Engineer: The target is an iron-sulfur cluster assembly accessory protein from Cyanophyceae: MITLTESAIQELKRLRSKYEKEGSQPILRLGVKPSGCSGLSYTMNFEPQANPDDHTFDFGEIRVAVDPLSMTFIQGLTVDFSEDLLGGGFRFKNPNAVASCGCGTSFATAETAAAVGH

The starting design is an antibody Fv: VH: EVQLVQSGAEVKKPGASVKVSCKASGYTFTNNGIHWVRQAPGQGLEWIGYIWPEDGKTTYRRKFQGRVTMTADTSTSTVYMELSSLRSEDTAVYYCARLGREPFALEYWGQGTLVTVSS VL: DVQVTQSPSSLSASVGDRVTITCRSSQSTDDEDVIVTLSWYLHKPGKAPQLLIYEISKRASGVPDRFSGSGSGTDFTLTISSLQPEDFATYYCQQQSAYTSTFGQGTKVEIK

Modelled complex:
């Protein structure tokens, strides 16, 4: 199960409006990729649609897709957003995380990934 | 302590089906996917597909689409792979396997199940 | 589907030799939109495959230092710096994507 906090949903809606073109209702791809620091980095990108083999989660105005490979590493993840930080940032509470790198705030790649989302 | 224990060898005729079981222990069954890989005699390893036991979501290699069905029974912590319309080239050792927590690779393997398809 | 080709398909070597096996993939591991990584396995008859290298160059637990992996993009190498008697086996590379996994055809390392 994946959880988005209300603050995360609101920020994701704001970022989604930057990528809305034709097709009107993109899905958020949430996943992980290999990283040199702590082994894995979170990824977030808006995409036109999910792939058939994705796990999908519906949070009302935000739909999320997770690929099968990423599910093992982010099952039970909570995505939060805090505006009280300078510049704001997404926070990831992951019960599967066993270690973190000194660049743990670089897992706020969610705002960077969403901004780049094509 | 992660263990994957598979069912015993099977002999089948062409056109039949086979169902191989993989019983998992030593971890939370519903939080990890199971992969299936086979090796035919004199051939390399061939990935067949994947199942997520909690919701039964599957991904199959295109070659096996329509012939393979994977299921999970969470009450017994067991995954099943059924291959239908068997041919002689389906003779192989079939493995179940699981990803490691830290690596993106198949770290834990079952002992293998020989399936022989012959007339 | 991803295609993965190993070279050579077999080789003969002596204990103490340096052995190099290559793997080429049709899909790059540098693609940030898809989780794509490469692993190496050892397989002996009658036994389950054994993970040697994950994430291109990281040794799995208990794997001796003589095994090393390298590469990027579409080209990858497994090196055994000094072949030991227990290293005579078939070696496979495996490319893992978000949805599928593909093994190379294998490289059999035989005693000379």

Numbering is sequential along each chain. How does the antibody sit?

Analyst: The structures and effects I describe come from a structural model, so they are plausible predictions that no measurement has verified. Heavy CDR-H2 lies along target P52 to H55 and reaches P68, M71, T72 and Q75. Both CDR3 loops meet target L69, on a helix, while light Y99 sits among polar target residues, including R29 and D54. This is our working design until a mutant improves on it.

Engineer: In CDR-L1, light I35 only grazes target V32, D67, L69 and S70. What does light I35L do?

Analyst: Predicted affinity is about the same, so the mutation is not kept. The leucine finds no lasting contact, which suggests that the position is peripheral in this pose.

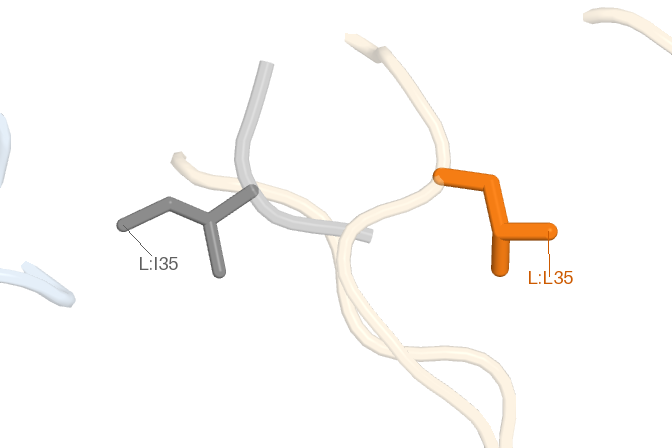
Light I35L is shown with the old side chain gray and the new one orange, and no target residue, otherwise blue, is near enough to draw. Each close-up shows one of several predicted models, with close polar atoms joined by dashes; the description keeps to bonds found in a majority of the models.

Engineer: And light I35L+A98G? A98, in CDR-L3, rests against target D67 and shares a backbone hydrogen bond with L69.

Analyst: That mutant is predicted to bind far worse and has no reliable placement. Since I35L alone changes little, suspicion falls on A98G. Glycine removes the methyl group and may loosen the backbone that meets target L69.

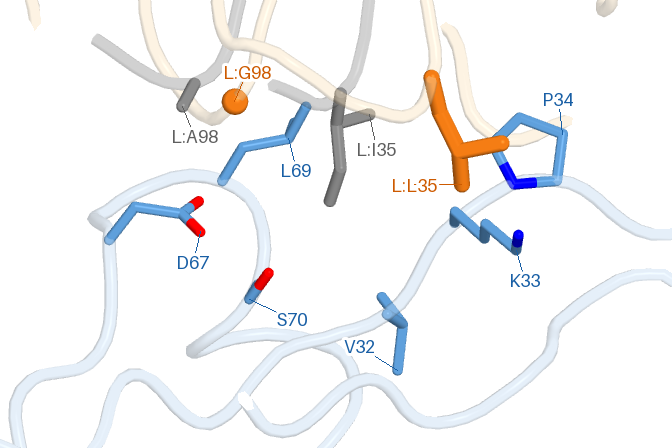
Light I35L+A98G appears with target V32, K33, P34, D67, L69 and S70.

Engineer: What about heavy W52P + light S97N? The CDR-H2 tryptophan lies against target H55, M71, T72 and Q75, while the CDR-L3 serine brushes L69.

Analyst: The pair is computed to be strongly unfavorable, leaving the pose uncertain. Proline would remove a broad aromatic surface and could distort the loop, but neither mutation is isolated.

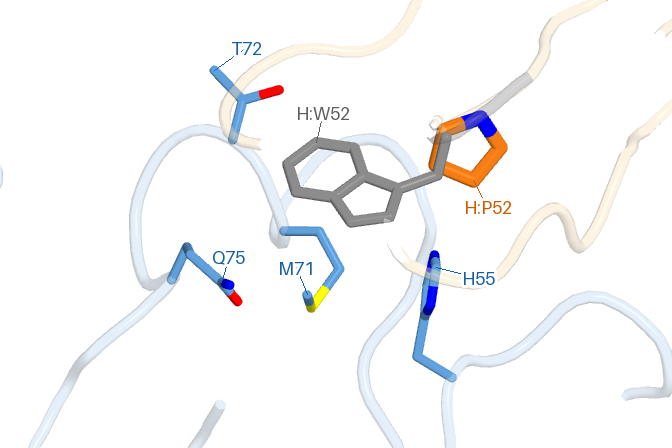
Heavy W52P is drawn beside target H55, M71, T72 and Q75.

Engineer: Take heavy K57R+L99F. K57, in CDR-H2, hydrogen-bonds to the target P52 backbone and runs along D53, D54 and H55. L99, in CDR-H3, touches target L69.

Analyst: Predicted affinity is much lower, and the new contacts cannot be assigned. Both replacements are bulkier, so crowding at either site is possible.

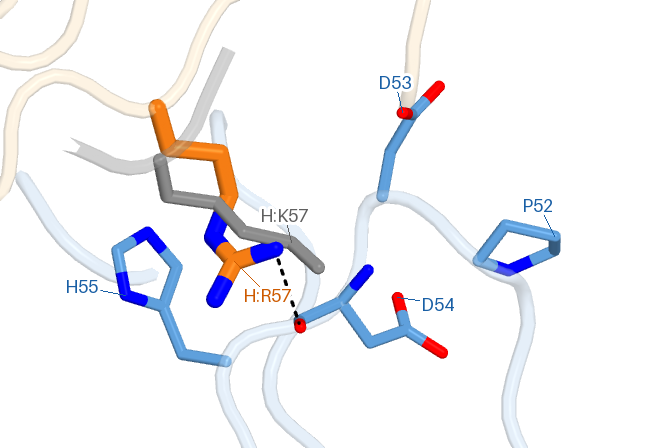
Heavy K57R is shown with target P52, D53, D54 and H55.

Engineer: How does heavy K57R + light E32L fare? That CDR-L1 glutamate has no stable target partner.

Analyst: It is predicted to bind worse, again without a trustworthy pose. Arginine may fit the lysine's site poorly despite keeping the charge, although E32L could contribute.

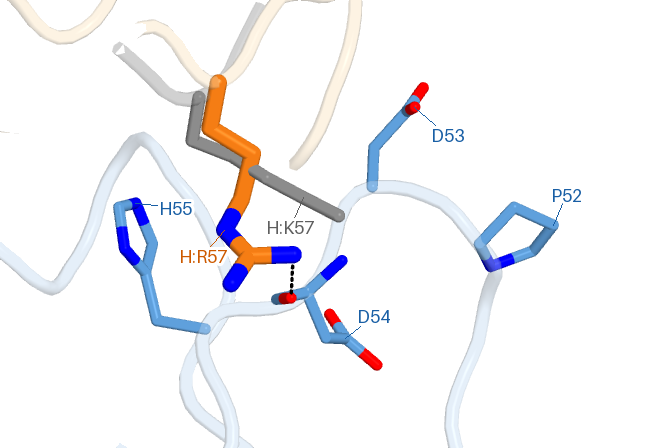
Target P52 through H55 accompany heavy K57R.

Engineer: Heavy W52Y+K57L changes the tryptophan and the lysine that both meet target H55. What happens?

Analyst: Predicted affinity is lower, and the geometry is unresolved. Tyrosine offers a smaller ring, and leucine has no charge to complement the target's aspartates. Either could be responsible.

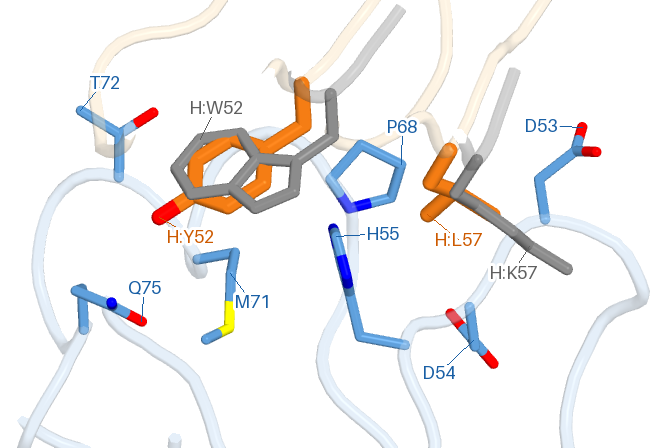
Heavy W52Y+K57L appears with target D53, D54, H55, P68, M71, T72 and Q75.

Engineer: What of light I56V, at a CDR-L2 position with no persistent target contact?

Analyst: It is computed to be roughly neutral and is not kept. Valine also stays clear of the target, so the missing carbon probably matters little.

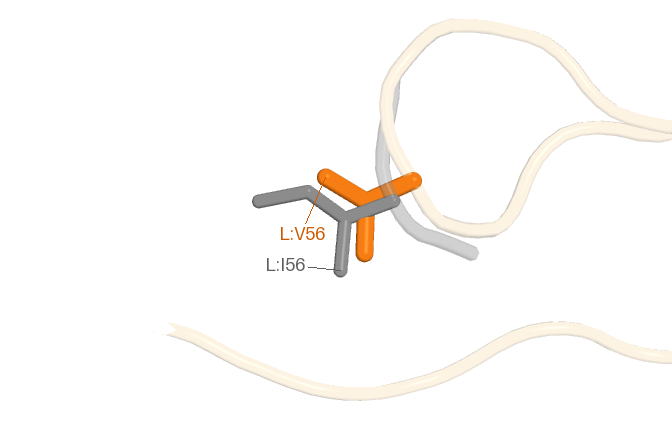
Light I56V is shown with no target residue close enough to draw.

Engineer: Suppose we combine heavy K57L + light I35L, changing the lysine beside the target's aspartates and the loosely touching isoleucine.

Analyst: That is predicted to bind much worse, with no dependable pose. I35L is neutral alone, which points to K57L. A branched hydrophobic side chain probably suits that acidic loop poorly. The start remains the working design.

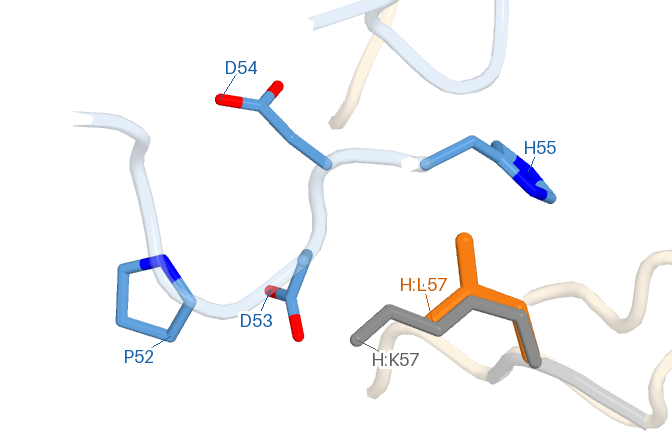
Heavy K57L is drawn with target P52, D53, D54 and H55.

Engineer: What about heavy F104P + light T37L? The CDR-H3 phenylalanine contacts target V32, P34, L40, L69 and F73. The CDR-L1 threonine has no regular partner.

Analyst: Predicted affinity is higher, and both mutations enter the working design. The pose shifts: heavy P104 touches only target F73, light L37 reaches target L69, and light I35 settles against target L40 and F73. Heavy Y50 loses its hydrogen bond to the target P68 backbone, and heavy W52 leaves target T72. CDR-L1 seems to take over much of the hydrophobic patch, though neither mutation can be credited alone.

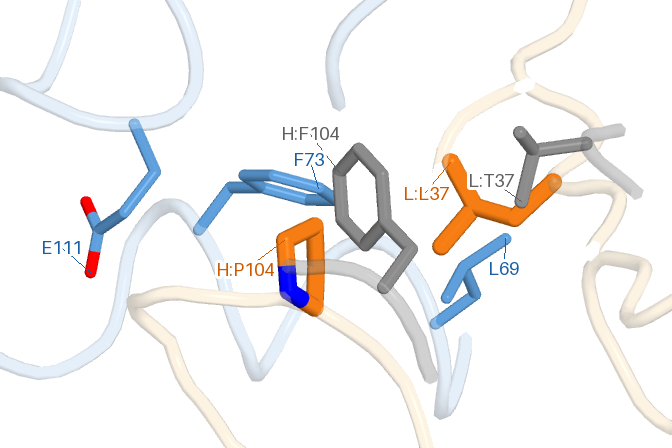
Heavy F104P + light T37L appears with target L69, F73 and E111.

Engineer: Consider heavy R101Q + light Y99H. The CDR-H3 arginine now hydrogen-bonds to target N96. The tyrosine hydrogen-bonds to target R29, N51 and D54, and also touches D53, D67 and P68.

Analyst: This is computed to be unfavorable. The glutamine bonds to the target T72 backbone and rests against N96. The histidine bonds to target N51 and D53 but misses R29 and D54. That shorter reach may be the cost, as may losing the arginine.

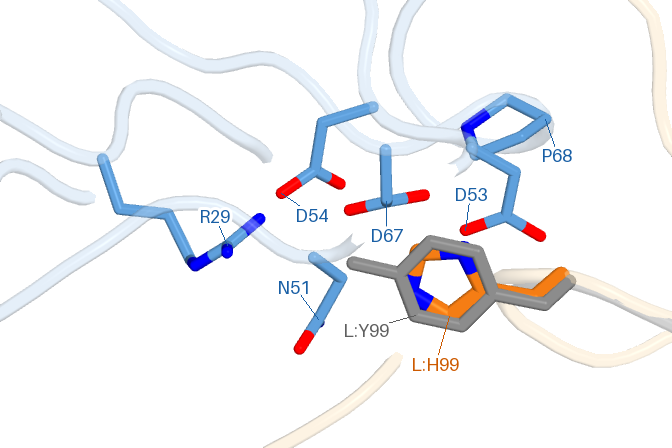
Light Y99H is shown among target R29, N51, D53, D54, D67 and P68.

Engineer: And heavy R101N + light Y99V, at the same sites?

Analyst: Predicted affinity is far lower, and no clear binding mode emerges. Valine lacks both ring and hydroxyl, and asparagine is much shorter than arginine, so both polar sites may go unsatisfied.

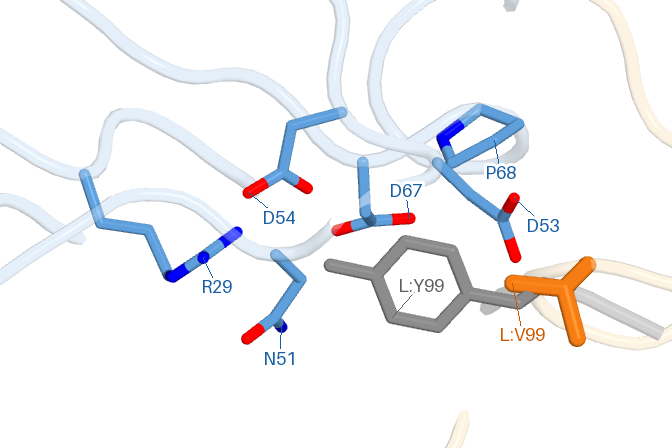
Target R29, N51, D53, D54, D67 and P68 are drawn with light Y99V.

Engineer: Light I35 now lies against target V32, K33, P34, L40, L69 and F73. What does light I35L do here?

Analyst: It is predicted to bind better and joins the working design. Leucine keeps target P34, L40, L69 and F73. Elsewhere, heavy W52 regains target T72, and heavy R101 settles against target T72 and N96. With this position now on the hydrophobic patch, its shape probably affects how the whole antibody seats, which would explain why the same mutation is neutral in the starting pose.

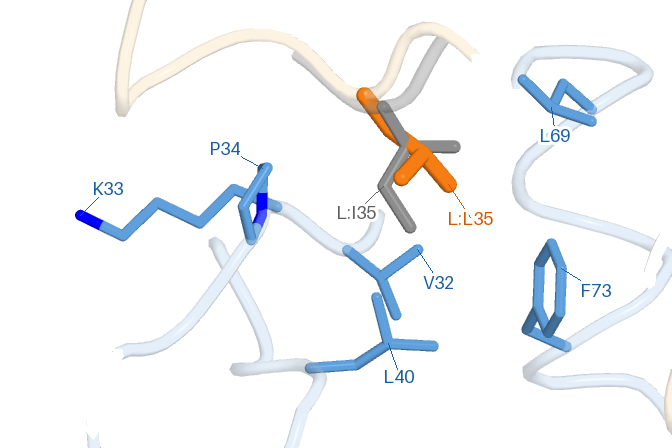
Light I35L appears with target V32, K33, P34, L40, L69 and F73.

Engineer: How about heavy T59Y + light D33S? The CDR-H2 threonine touches target D53, and the CDR-L1 aspartate forms a salt bridge with target K33.

Analyst: The combination is computed to be strongly unfavorable. Tyrosine still meets target D53, but serine loses the bridge. Also gone are the contacts of heavy N31 with target Q75, heavy K57 with target D54, and light Q96 with target L69. The missing charge pair, the added bulk or both may unsettle the interface.

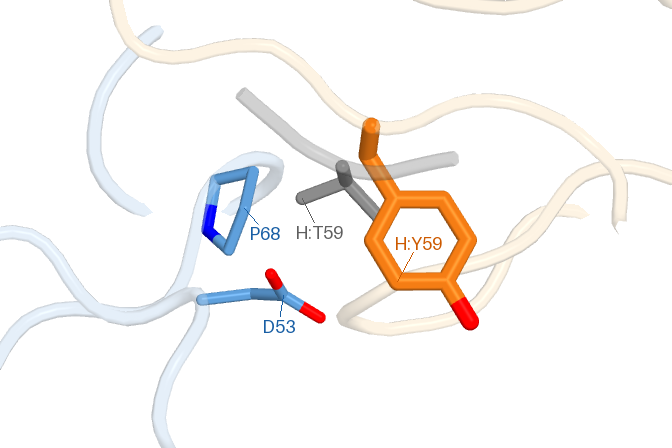
Heavy T59Y is drawn beside target D53 and P68.

Engineer: Heavy T59N + light Y99F changes that threonine and the hydrogen-bonding tyrosine, both neighbors of target D53. What follows?

Analyst: The mutant is predicted to bind far worse and cannot be placed reliably. Phenylalanine lacks the hydroxyl, which fits a need for tyrosine's hydrogen bonds, but T59N may share the blame.

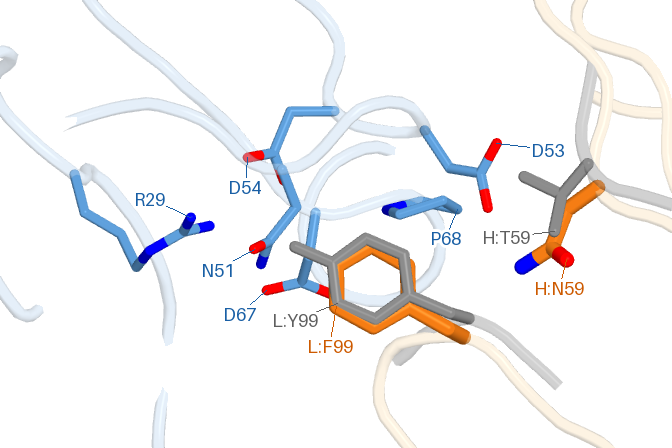
Heavy T59N + light Y99F appears with target R29, N51, D53, D54, D67 and P68.

Engineer: What does heavy K57A do alone? The lysine still spans target P52 to H55.

Analyst: Predicted affinity is lower. Alanine retains only target H55, losing the P52 backbone bond and the contacts with D53 and D54. Together with the arginine and leucine mutants, this suggests that the site favors a long, slender, positive side chain.

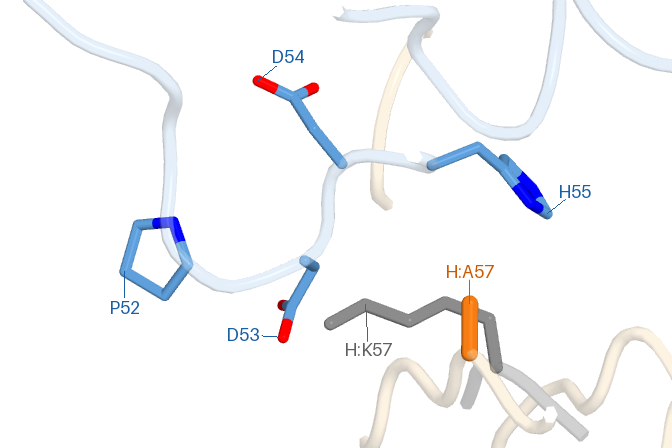
Heavy K57A is shown with target P52, D53, D54 and H55.

Engineer: And heavy E54G? This CDR-H2 glutamate hydrogen-bonds to target Q75 and the M1 backbone.

Analyst: It is computed to be favorable and is carried forward. Glycine makes no lasting target contact, so the contacts do not explain the gain. It might ease the loop's turn or remove unwelcome negative charge.

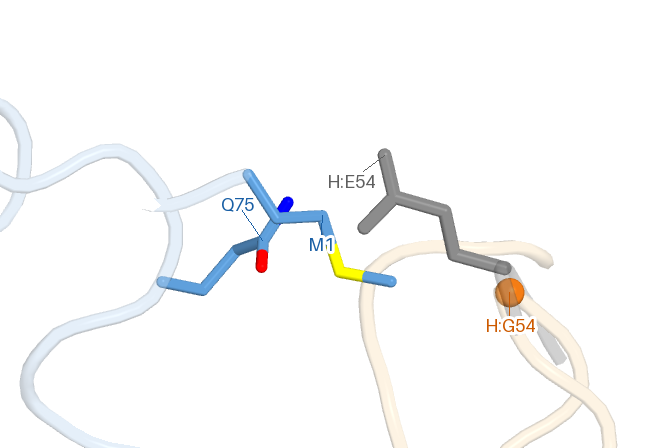
Heavy E54G is drawn with target M1 and Q75.

Engineer: Which design ranks highest overall?

Analyst: The one with heavy E54G+F104P and light I35L+T37L. It is predicted to bind far better than the start, and its interface is modelled with confidence.

Its sequence is: VH: EVQLVQSGAEVKKPGASVKVSCKASGYTFTNNGIHWVRQAPGQGLEWIGYIWPGDGKTTYRRKFQGRVTMTADTSTSTVYMELSSLRSEDTAVYYCARLGREPPALEYWGQGTLVTVSS VL: DVQVTQSPSSLSASVGDRVTITCRSSQSTDDEDVLVLLSWYLHKPGKAPQLLIYEISKRASGVPDRFSGSGSGTDFTLTISSLQPEDFATYYCQQQSAYTSTFGQGTKVEIK

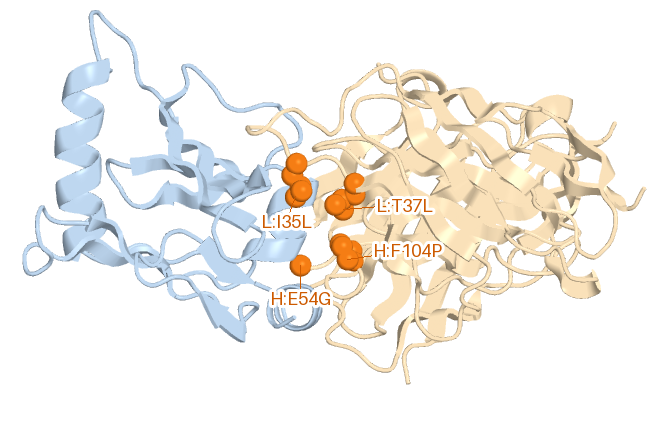
The whole complex shows the target in pale blue, the antibody in pale orange and the side chains that differ from the start as orange spheres.

Engineer: What does this target want from a binder?

Analyst: The predictions favor covering the hydrophobic patch of target P34, L40, L69 and F73 with leucines at light 35 and 37, alongside proline at heavy 104. The benefit of light L35 appears only with the other two present.

At the target's acidic loop, they favor lysine at heavy 57 and a hydrogen-bonding tyrosine at light 99. Along the helix, the best design keeps the broad ring of heavy W52, the long polar reach of heavy R101 and the small light A98, while light D33 pairs with target K33. Apart from the lysine, the evidence for these comes from paired mutations. Heavy 54 does better as glycine than as glutamate.

The predictions argue against replacing heavy K57 and, less directly, against glycine at light 98, proline at heavy 52, added bulk at heavy 59 or 99, and removing the light Y99 hydroxyl or the light D33 charge.